Engineer: The target is an AhpD-family alkylhydroperoxidase-like protein from Pseudomonadota.

Target sequence: MIKRLNFMAHRSSGIDGLVAVEGWIAKSFDPKLLELVKVRVSQMNGCAHCLHMHRHDALKLGETDDRLLLLNAWPESQLFTTRERAALAWAEALTQIAKSHAPDDVYEEAHANFSDDEFVALSIGVAMINAWNRLAIGFRLQHPADHKRVAA

Starting minibinder: GRTPSEVLALAFGLVDGDADAKRAIARELEDHDSMNILMAYNAVEGVEERRPEAMRDPAARRALDELYEMVDRAYDEMEEEDERRRRRR

Predicted structure:
């Protein structure tokens, strides 16, 4: 195993900025829907640390394990509302931006379901979870709880 | 709430003998917020990574180990809350 830097311990004032944006997002968008989006983006990017974290946050806000289990297949599931589906499709498009180029039909469906301010806040939230996923994956962020849960 | 930089500074203060640093971190962990718990775990690791020579002092090593145990306990309490929420559904 190659040990990588703890990015949160080096130049942490930059990370402070990312945390400040998280605080703004939490006041600017539906927190339960945002956690659902964060779990979906973390699934797409394969971020184990972020999946573990955002599952806990989602459950705290009233999500269920059944909905989170089916989230990877949300297009085939009746558990997700029109508004949730619009946010998820937008989040997927932005996560795969180099490939999707955020097509007009996905944009228009999102805009139909969110006010201008909500839509911008959602989009910033998607950008931010992608940034966290990149840092956590790139630096192999370890969370002691993952080791503890395996041992139990 | 405190920023990652502030939590890291508290962890450095703890290994330098600042007794108030432990209480300050304990206050940050009271709400069982996942980001605060993450910041605290990473602060412990950050001290070890950035001041490995300071970890040769047994008192500093013990203080950091005690901090780690406190953060780990806060995580366990957060997990217990999640389990209770799951059972209520």
């Amino acid at each position: 195993m190659i040990k990588r830097l703890n990015f949160m311990a080096h130049r942490s004032s930059g990370i402070d900025g990312l945390v400040a944006v998280e605080g703004w997002i939490a006041k600017s968008f539906d927190p339960k829907l945002l956690e659902l989006v964060k779990v979906r983006v973390s699934q797409m990017n394969g971020c184990a640390h972020c999946l573990h974290m955002h599952r806990h946050d989602a459950l705290k806000l009233g999500e269920t394990d059944d909905r989170l289990l089916l989230l990877n297949a949300w297009p085939e599931s009746q558990l997700f509302t029109t508004r949730e589906r619009a946010a998820l499709a937008w989040a997927e498009a932005l996560t795969q931006i180099a490939k999707s180029h955020a097509p007009d039909d996905v944009y228009e469906e999102a805009h139909a379901n969110f006010s201008d301010d909500e839509f911008v806040a959602l989009s910033i939230g998607v950008a931010m979870i992608n940034a966290w996923n990149r840092l956590a994956i790139g630096f192999r962020l370890q969370h002691p709880a993952d080791h503890k849960r395996v041992a139990a | 709430g405190r920023t990652p930089s502030e939590v890291l500074a508290l962890a450095f203060g703890l290994v330098d003998g600042d007794a108030d640093a432990k209480r300050a971190i304990a206050r940050e962990l009271e709400d069982h917020d996942s980001m605060n718990i993450l910041m605290a775990y990473n602060a412990v690791e950050g001290v070890e990574e950035r001041r490995p020579e300071a970890m040769r002092d047994p008192a500093a090593r013990r203080a950091l180990d005690e901090l780690y145990e406190m953060v780990d306990r806060a995580y366990d309490e957060m997990e217990e809350e999640d389990e209770r929420r799951r059972r209520r559904r």

Analyst: All structures and binding effects here are computational predictions, with no experimental measurements behind them.

Engineer: Does the R89T variant bind the target less well than the starting design?

Analyst: No, it is predicted to bind just as well. The binder's terminal Arg89 hydrogen-bonds to the backbone of target Leu59 and Glu63 and rests against Gly62 and Thr64. Threonine keeps none of this, suggesting those contacts contribute little. The start remains the working design.

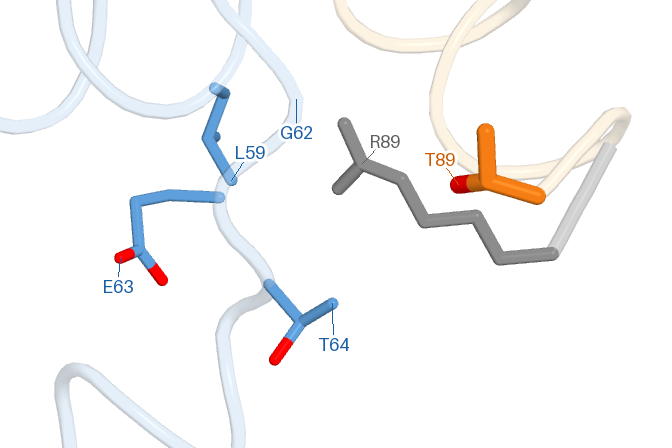
R89T near target Leu59, Gly62, Glu63 and Thr64, with the old side chain gray, the new one orange and target residues blue. Throughout, dashed lines are the polar contacts of just the one model drawn; some don't hold up in repeat predictions, and the text doesn't count them.

Engineer: Quick sanity check on E45Q+E79Y: gain, loss, or wash?

Analyst: A predicted wash. Position 45, in binder helix 3, only grazes the target either way. In helix 5, Tyr79 gives up glutamate's hydrogen bond to target His56. Other hydrogen bonds disappear too, while binder Tyr41 and Asp82 gain packing that may compensate. Neither mutation is kept.

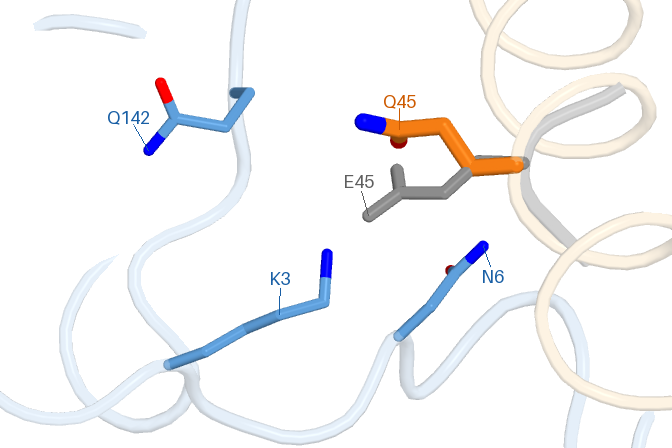
E45Q beside target Lys3, Asn6 and Gln142.

Engineer: Is the S34T+R50A variant going to bind worse?

Analyst: Yes, it is predicted to be worse. In binder helix 3, Ser34 hydrogen-bonds to target Asp57, while Arg50 bonds to the backbone of target Ala9 and lies against His10. The mutant cannot be placed reliably on the target, and either mutation could be responsible.

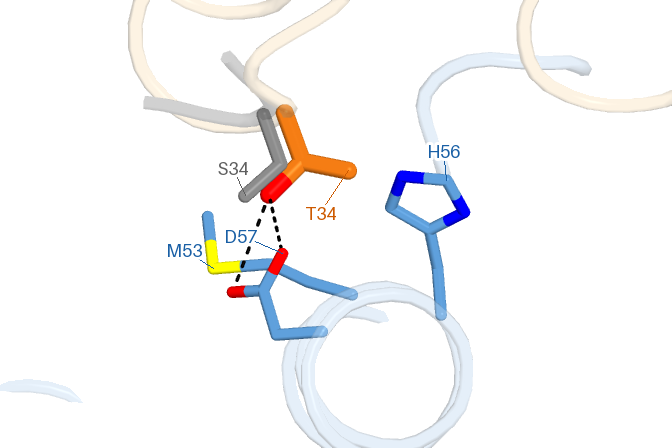
S34T with target Met53, His56 and Asp57.

Engineer: How would binding shift if the binder took on H32W?

Analyst: It is not expected to shift. His32, in a binder loop, only brushes target Lys60, and tryptophan finds no lasting partner. The larger ring seems to have nothing to bury itself against.

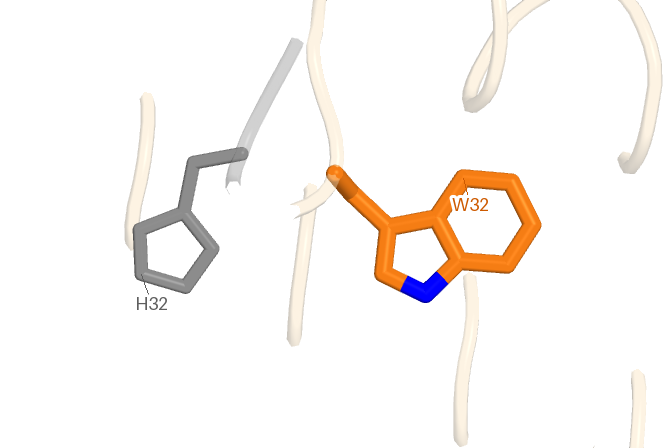
H32W, with no target residue near enough to be drawn.

Engineer: Does S34E bind less well than the working design?

Analyst: Yes, less well in the prediction. No trustworthy bound arrangement emerges, so the reason is an inference: replacing serine with a longer, negatively charged side chain could crowd the site and repel its partner, target Asp57.

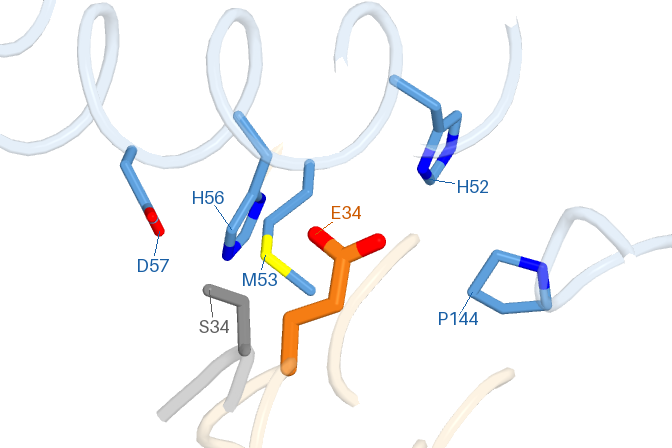
S34E among target His52, Met53, His56, Asp57 and Pro144.

Engineer: And S34R+M78H: gain, loss, or wash?

Analyst: A predicted loss. This replaces both the serine bonded to target Asp57 and the helix 5 methionine lying against target His56. Arginine might seem a good match for aspartate, but it may be too long here. The complex is too uncertain to confirm that or to separate the mutations.

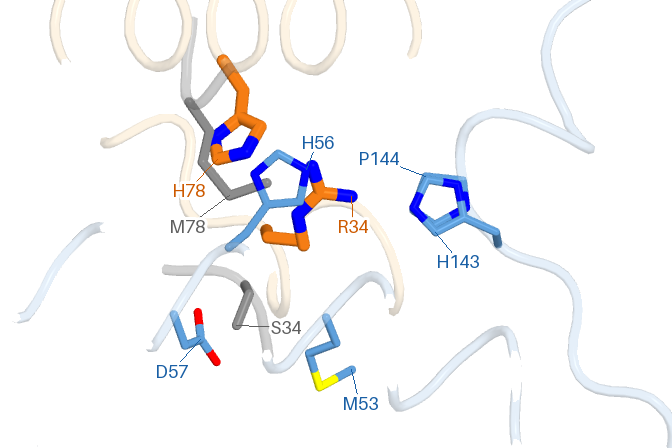
S34R+M78H with target Met53, His56, Asp57, His143 and Pro144.

Engineer: Is P4M going to bind worse?

Analyst: No, it is predicted to bind better. Pro4, in binder helix 1, touches target Met8, Ile15, Asp16 and Val19. Methionine sits against Met8, Ser12 and Ile15, and its backbone hydrogen-bonds to Asp16. Proline lacks an amide hydrogen, so supplying one plausibly helps, as may a flexible nonpolar side chain. Although some packing is lost elsewhere, P4M enters the working design.

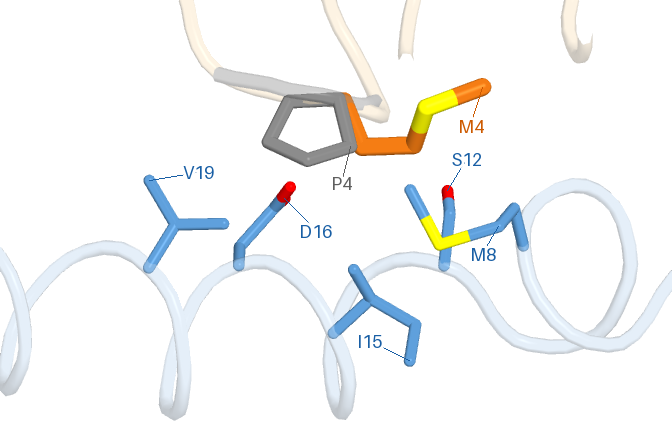
P4M against target Met8, Ser12, Ile15, Asp16 and Val19.

Engineer: How would binding shift with E45H+D82Q?

Analyst: It is expected to weaken. His45 is as peripheral as the glutamate was, while Gln82 in helix 5 keeps its bond to target His56, adds one to that residue's backbone and reaches Leu59. However, binder Glu49 loses its bond to the backbone of target Asn6, and binder Asp72 its salt bridge to target Lys148. Those losses may outweigh the gains, though neither mutation can be singled out.

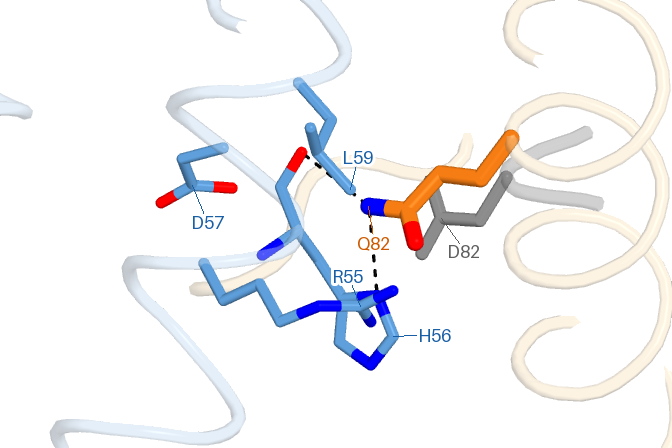
D82Q beside target Arg55, His56, Asp57 and Leu59.

Engineer: Does R89N bind less well than the working design?

Analyst: No, just as well, as modelled. Binder Arg89 now only skims target Thr64 and Asp65, and asparagine holds no contact. Like threonine, it suggests that this terminal side chain is dispensable. The mutation is not kept.

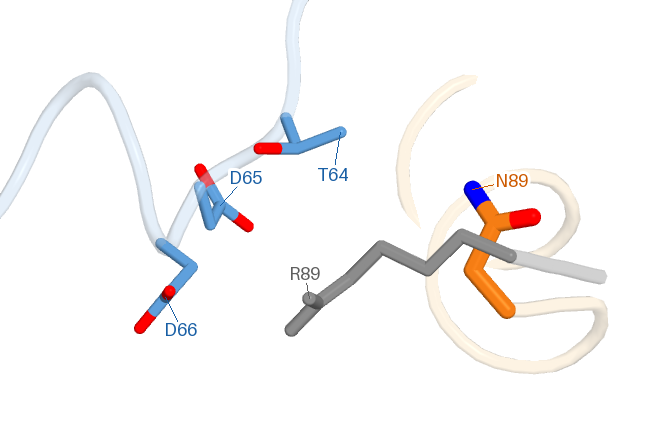
R89N near target Thr64, Asp65 and Asp66.

Engineer: Quick check on S34W: gain, loss, or wash?

Analyst: A computed loss. Tryptophan hydrogen-bonds to target His49 and spreads across His52, Met53, His56 and Pro144. Yet serine's bond to Asp57 is gone, as is the bond from binder Glu49 to the target Asn6 backbone. Every replacement of Ser34 so far, alone or paired, fares worse, so a small polar group seems to suit this site better than broad contact does.

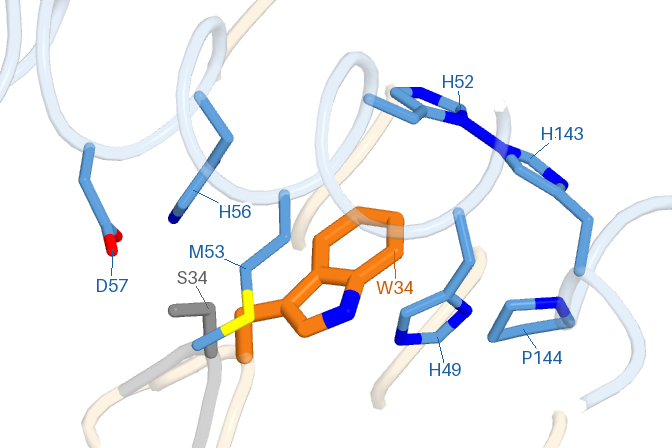
S34W among target His49, His52, Met53, His56, Asp57, His143 and Pro144.

Engineer: Is R56D+Y68R going to bind worse?

Analyst: No, about equally by prediction. Binder position 56, in helix 4, engages the target in neither form. In helix 5, Arg68 loses tyrosine's contact with target His147, and binder Asp72 loses its salt bridge. New packing against target Gln142, Ala145 and Leu59 may offset this. The working design is unchanged.

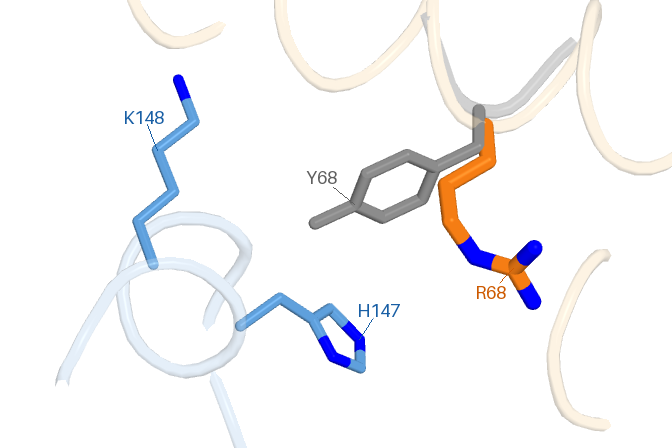
Y68R near target His147 and Lys148.

Engineer: What would N42M+R86V do to binding?

Analyst: It is predicted to strengthen it. In helix 3, Met42 retains asparagine's backbone bond to target Asn6 and its packing with Asn6 and Met8, and also reaches nonpolar Leu141. In helix 5, Val86 gives up arginine's salt bridge to target Asp65 but removes a positive charge near target Arg55. Better hydrophobic burial, reduced repulsion or both could explain the gain. Both mutations are carried forward.

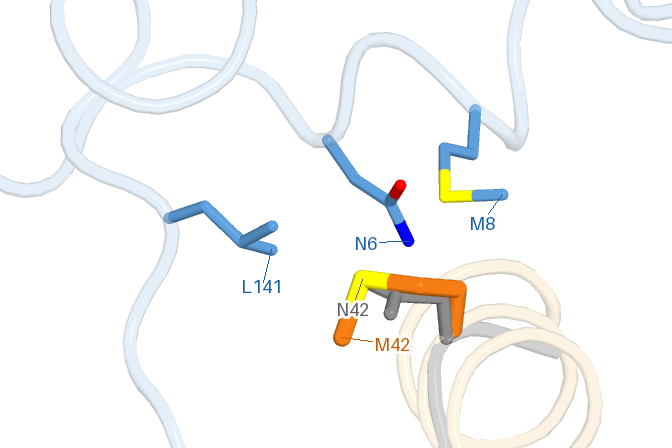
N42M against target Asn6, Met8 and Leu141.

Engineer: Does R85L bind less well than this working design?

Analyst: No, its predicted binding is about the same. Arg85, late in binder helix 5, lies along target Leu59 and Lys60. Leucine keeps only Leu59, while binder Val86 and Arg89 pick up contacts nearby. This end appears tolerant, and Arg85 stays.

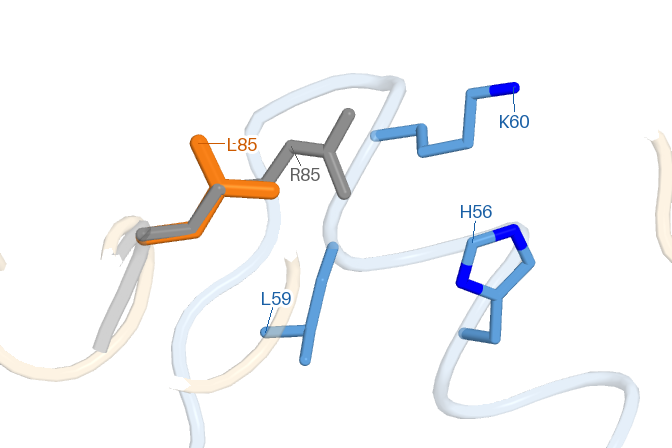
R85L beside target His56, Leu59 and Lys60.

Engineer: Y75L: gain, loss, or wash?

Analyst: A wash, as computed. Tyr75 in binder helix 5 covers target His143, Pro144 and Ala145, whereas leucine meets only Pro144. The aromatic ring looks less important than its footprint suggests, but the mutation is not adopted.

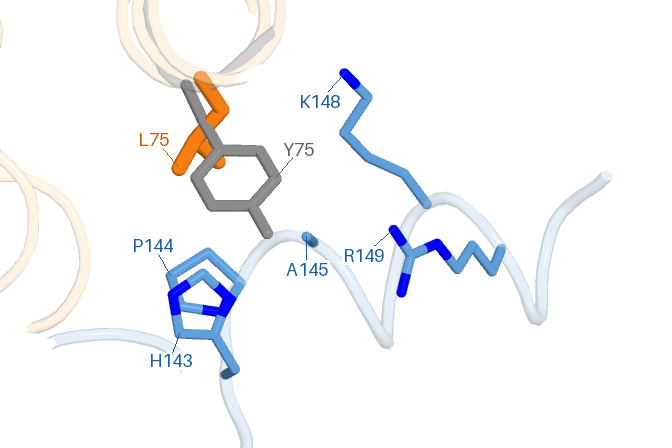
Y75L with target His143, Pro144, Ala145, Lys148 and Arg149.

Engineer: Is T3W+E49A going to bind worse?

Analyst: Yes, worse in the prediction. In the binder's opening loop, Trp3 extends threonine's contact with target Asp16 to Val19 and Ala20. But Ala49 in helix 3 loses glutamate's hydrogen bond and packing with target His10, and binder Ser5 loses a bond to target Ser12. The added surface may not repay these polar losses, though each mutation's share is unknown.

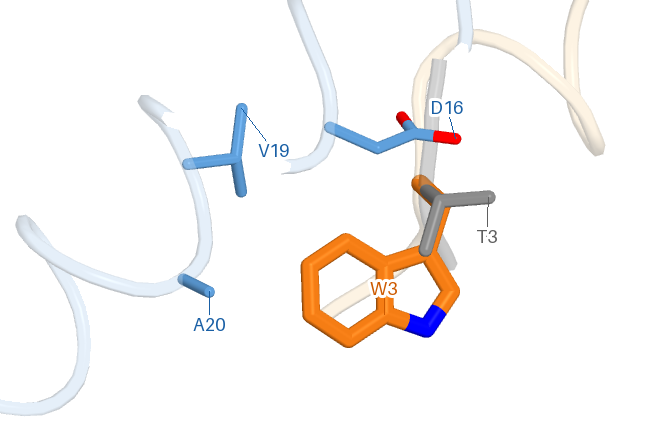
T3W near target Asp16, Val19 and Ala20.

Engineer: How would binding shift if the binder took on L14A+L38F?

Analyst: It is expected to strengthen. Position 14, in helix 1, has no persistent target contact either way. In helix 3, Phe38 keeps leucine's contacts with target Met8, His49 and Leu141 and adds Met53. Binder Glu45 and Glu49 also gain contacts around target Asn6, although binder Met4 and Met35 lose some packing. The ring plausibly fills this largely nonpolar patch better, but an indirect effect of L14A cannot be excluded. Both join the working design.

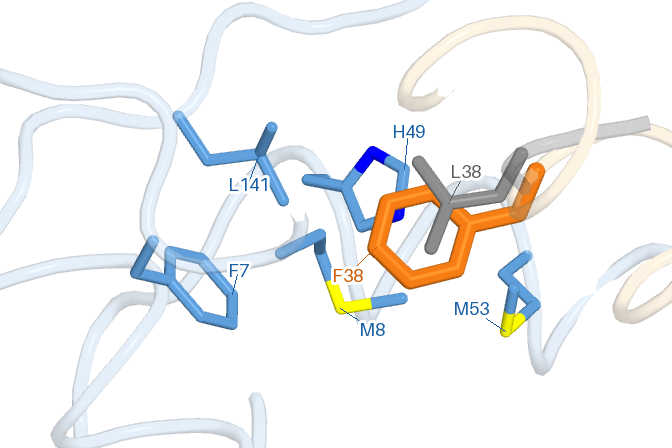
L38F among target Phe7, Met8, His49, Met53 and Leu141.

Engineer: Does G46M+R50F bind less well than the working design?

Analyst: Yes, it is predicted to bind less well. In helix 3, Met46 lies against target Asn6, Ala9 and His10, where glycine hardly reached. Phe50 still touches His10 but cannot supply arginine's hydrogen bond to the Ala9 backbone, and binder Glu49 loses its hold on target Leu5 and Asn6. Trading backbone hydrogen bonds for nonpolar bulk probably suits this loop poorly. Neither mutation is kept.

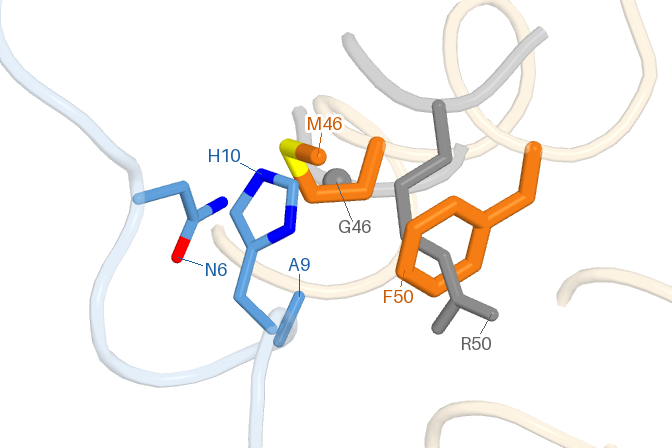
G46M+R50F beside target Asn6, Ala9 and His10.

Engineer: Which design comes out best overall?

Analyst: The one carrying P4M+L14A+L38F+N42M+R86V. It is predicted to bind far better than the start, and its interface is modelled with confidence.

Its sequence: GRTMSEVLALAFGAVDGDADAKRAIARELEDHDSMNIFMAYMAVEGVEERRPEAMRDPAARRALDELYEMVDRAYDEMEEEDERRVRRR

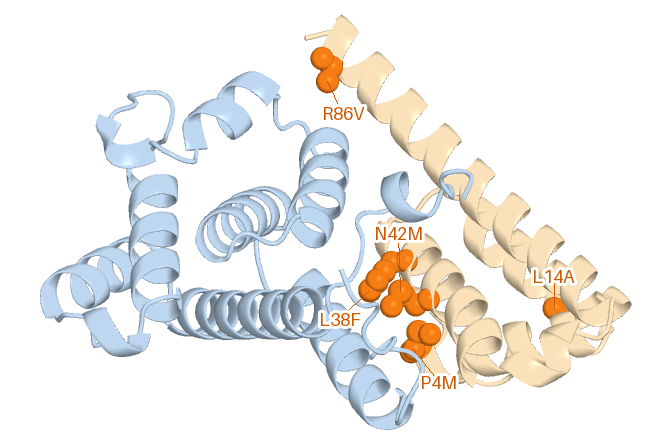
The whole final complex, with the target pale blue, the binder pale orange and side chains that differ from the start as orange spheres.

Engineer: So what does this target want from a binder?

Analyst: The predictions favor nonpolar side chains around target Met8. Binder Met4 also reaches target Ile15 and offers a backbone bond to Asp16, while binder Phe38 and Met42 share target Leu141. Only Met4 is supported by a single mutation, since Phe38 arrives with Ala14, and Met42 with Val86.

Around that patch, they favor specific polar partners: a small serine at binder position 34 for target Asp57, and binder Glu49 and Arg50 for the target loop from Asn6 to His10, though the evidence for those two comes from paired mutations. Binder helix 5 adds polar links, Asp82 to target His56 and Asp76 to target Lys148, while binder positions 32, 75, 85 and 89 tolerate the substitutions tried.

They argue against bulk or charge at position 34, and against giving up hydrogen bonds to the target loop just to cover more surface.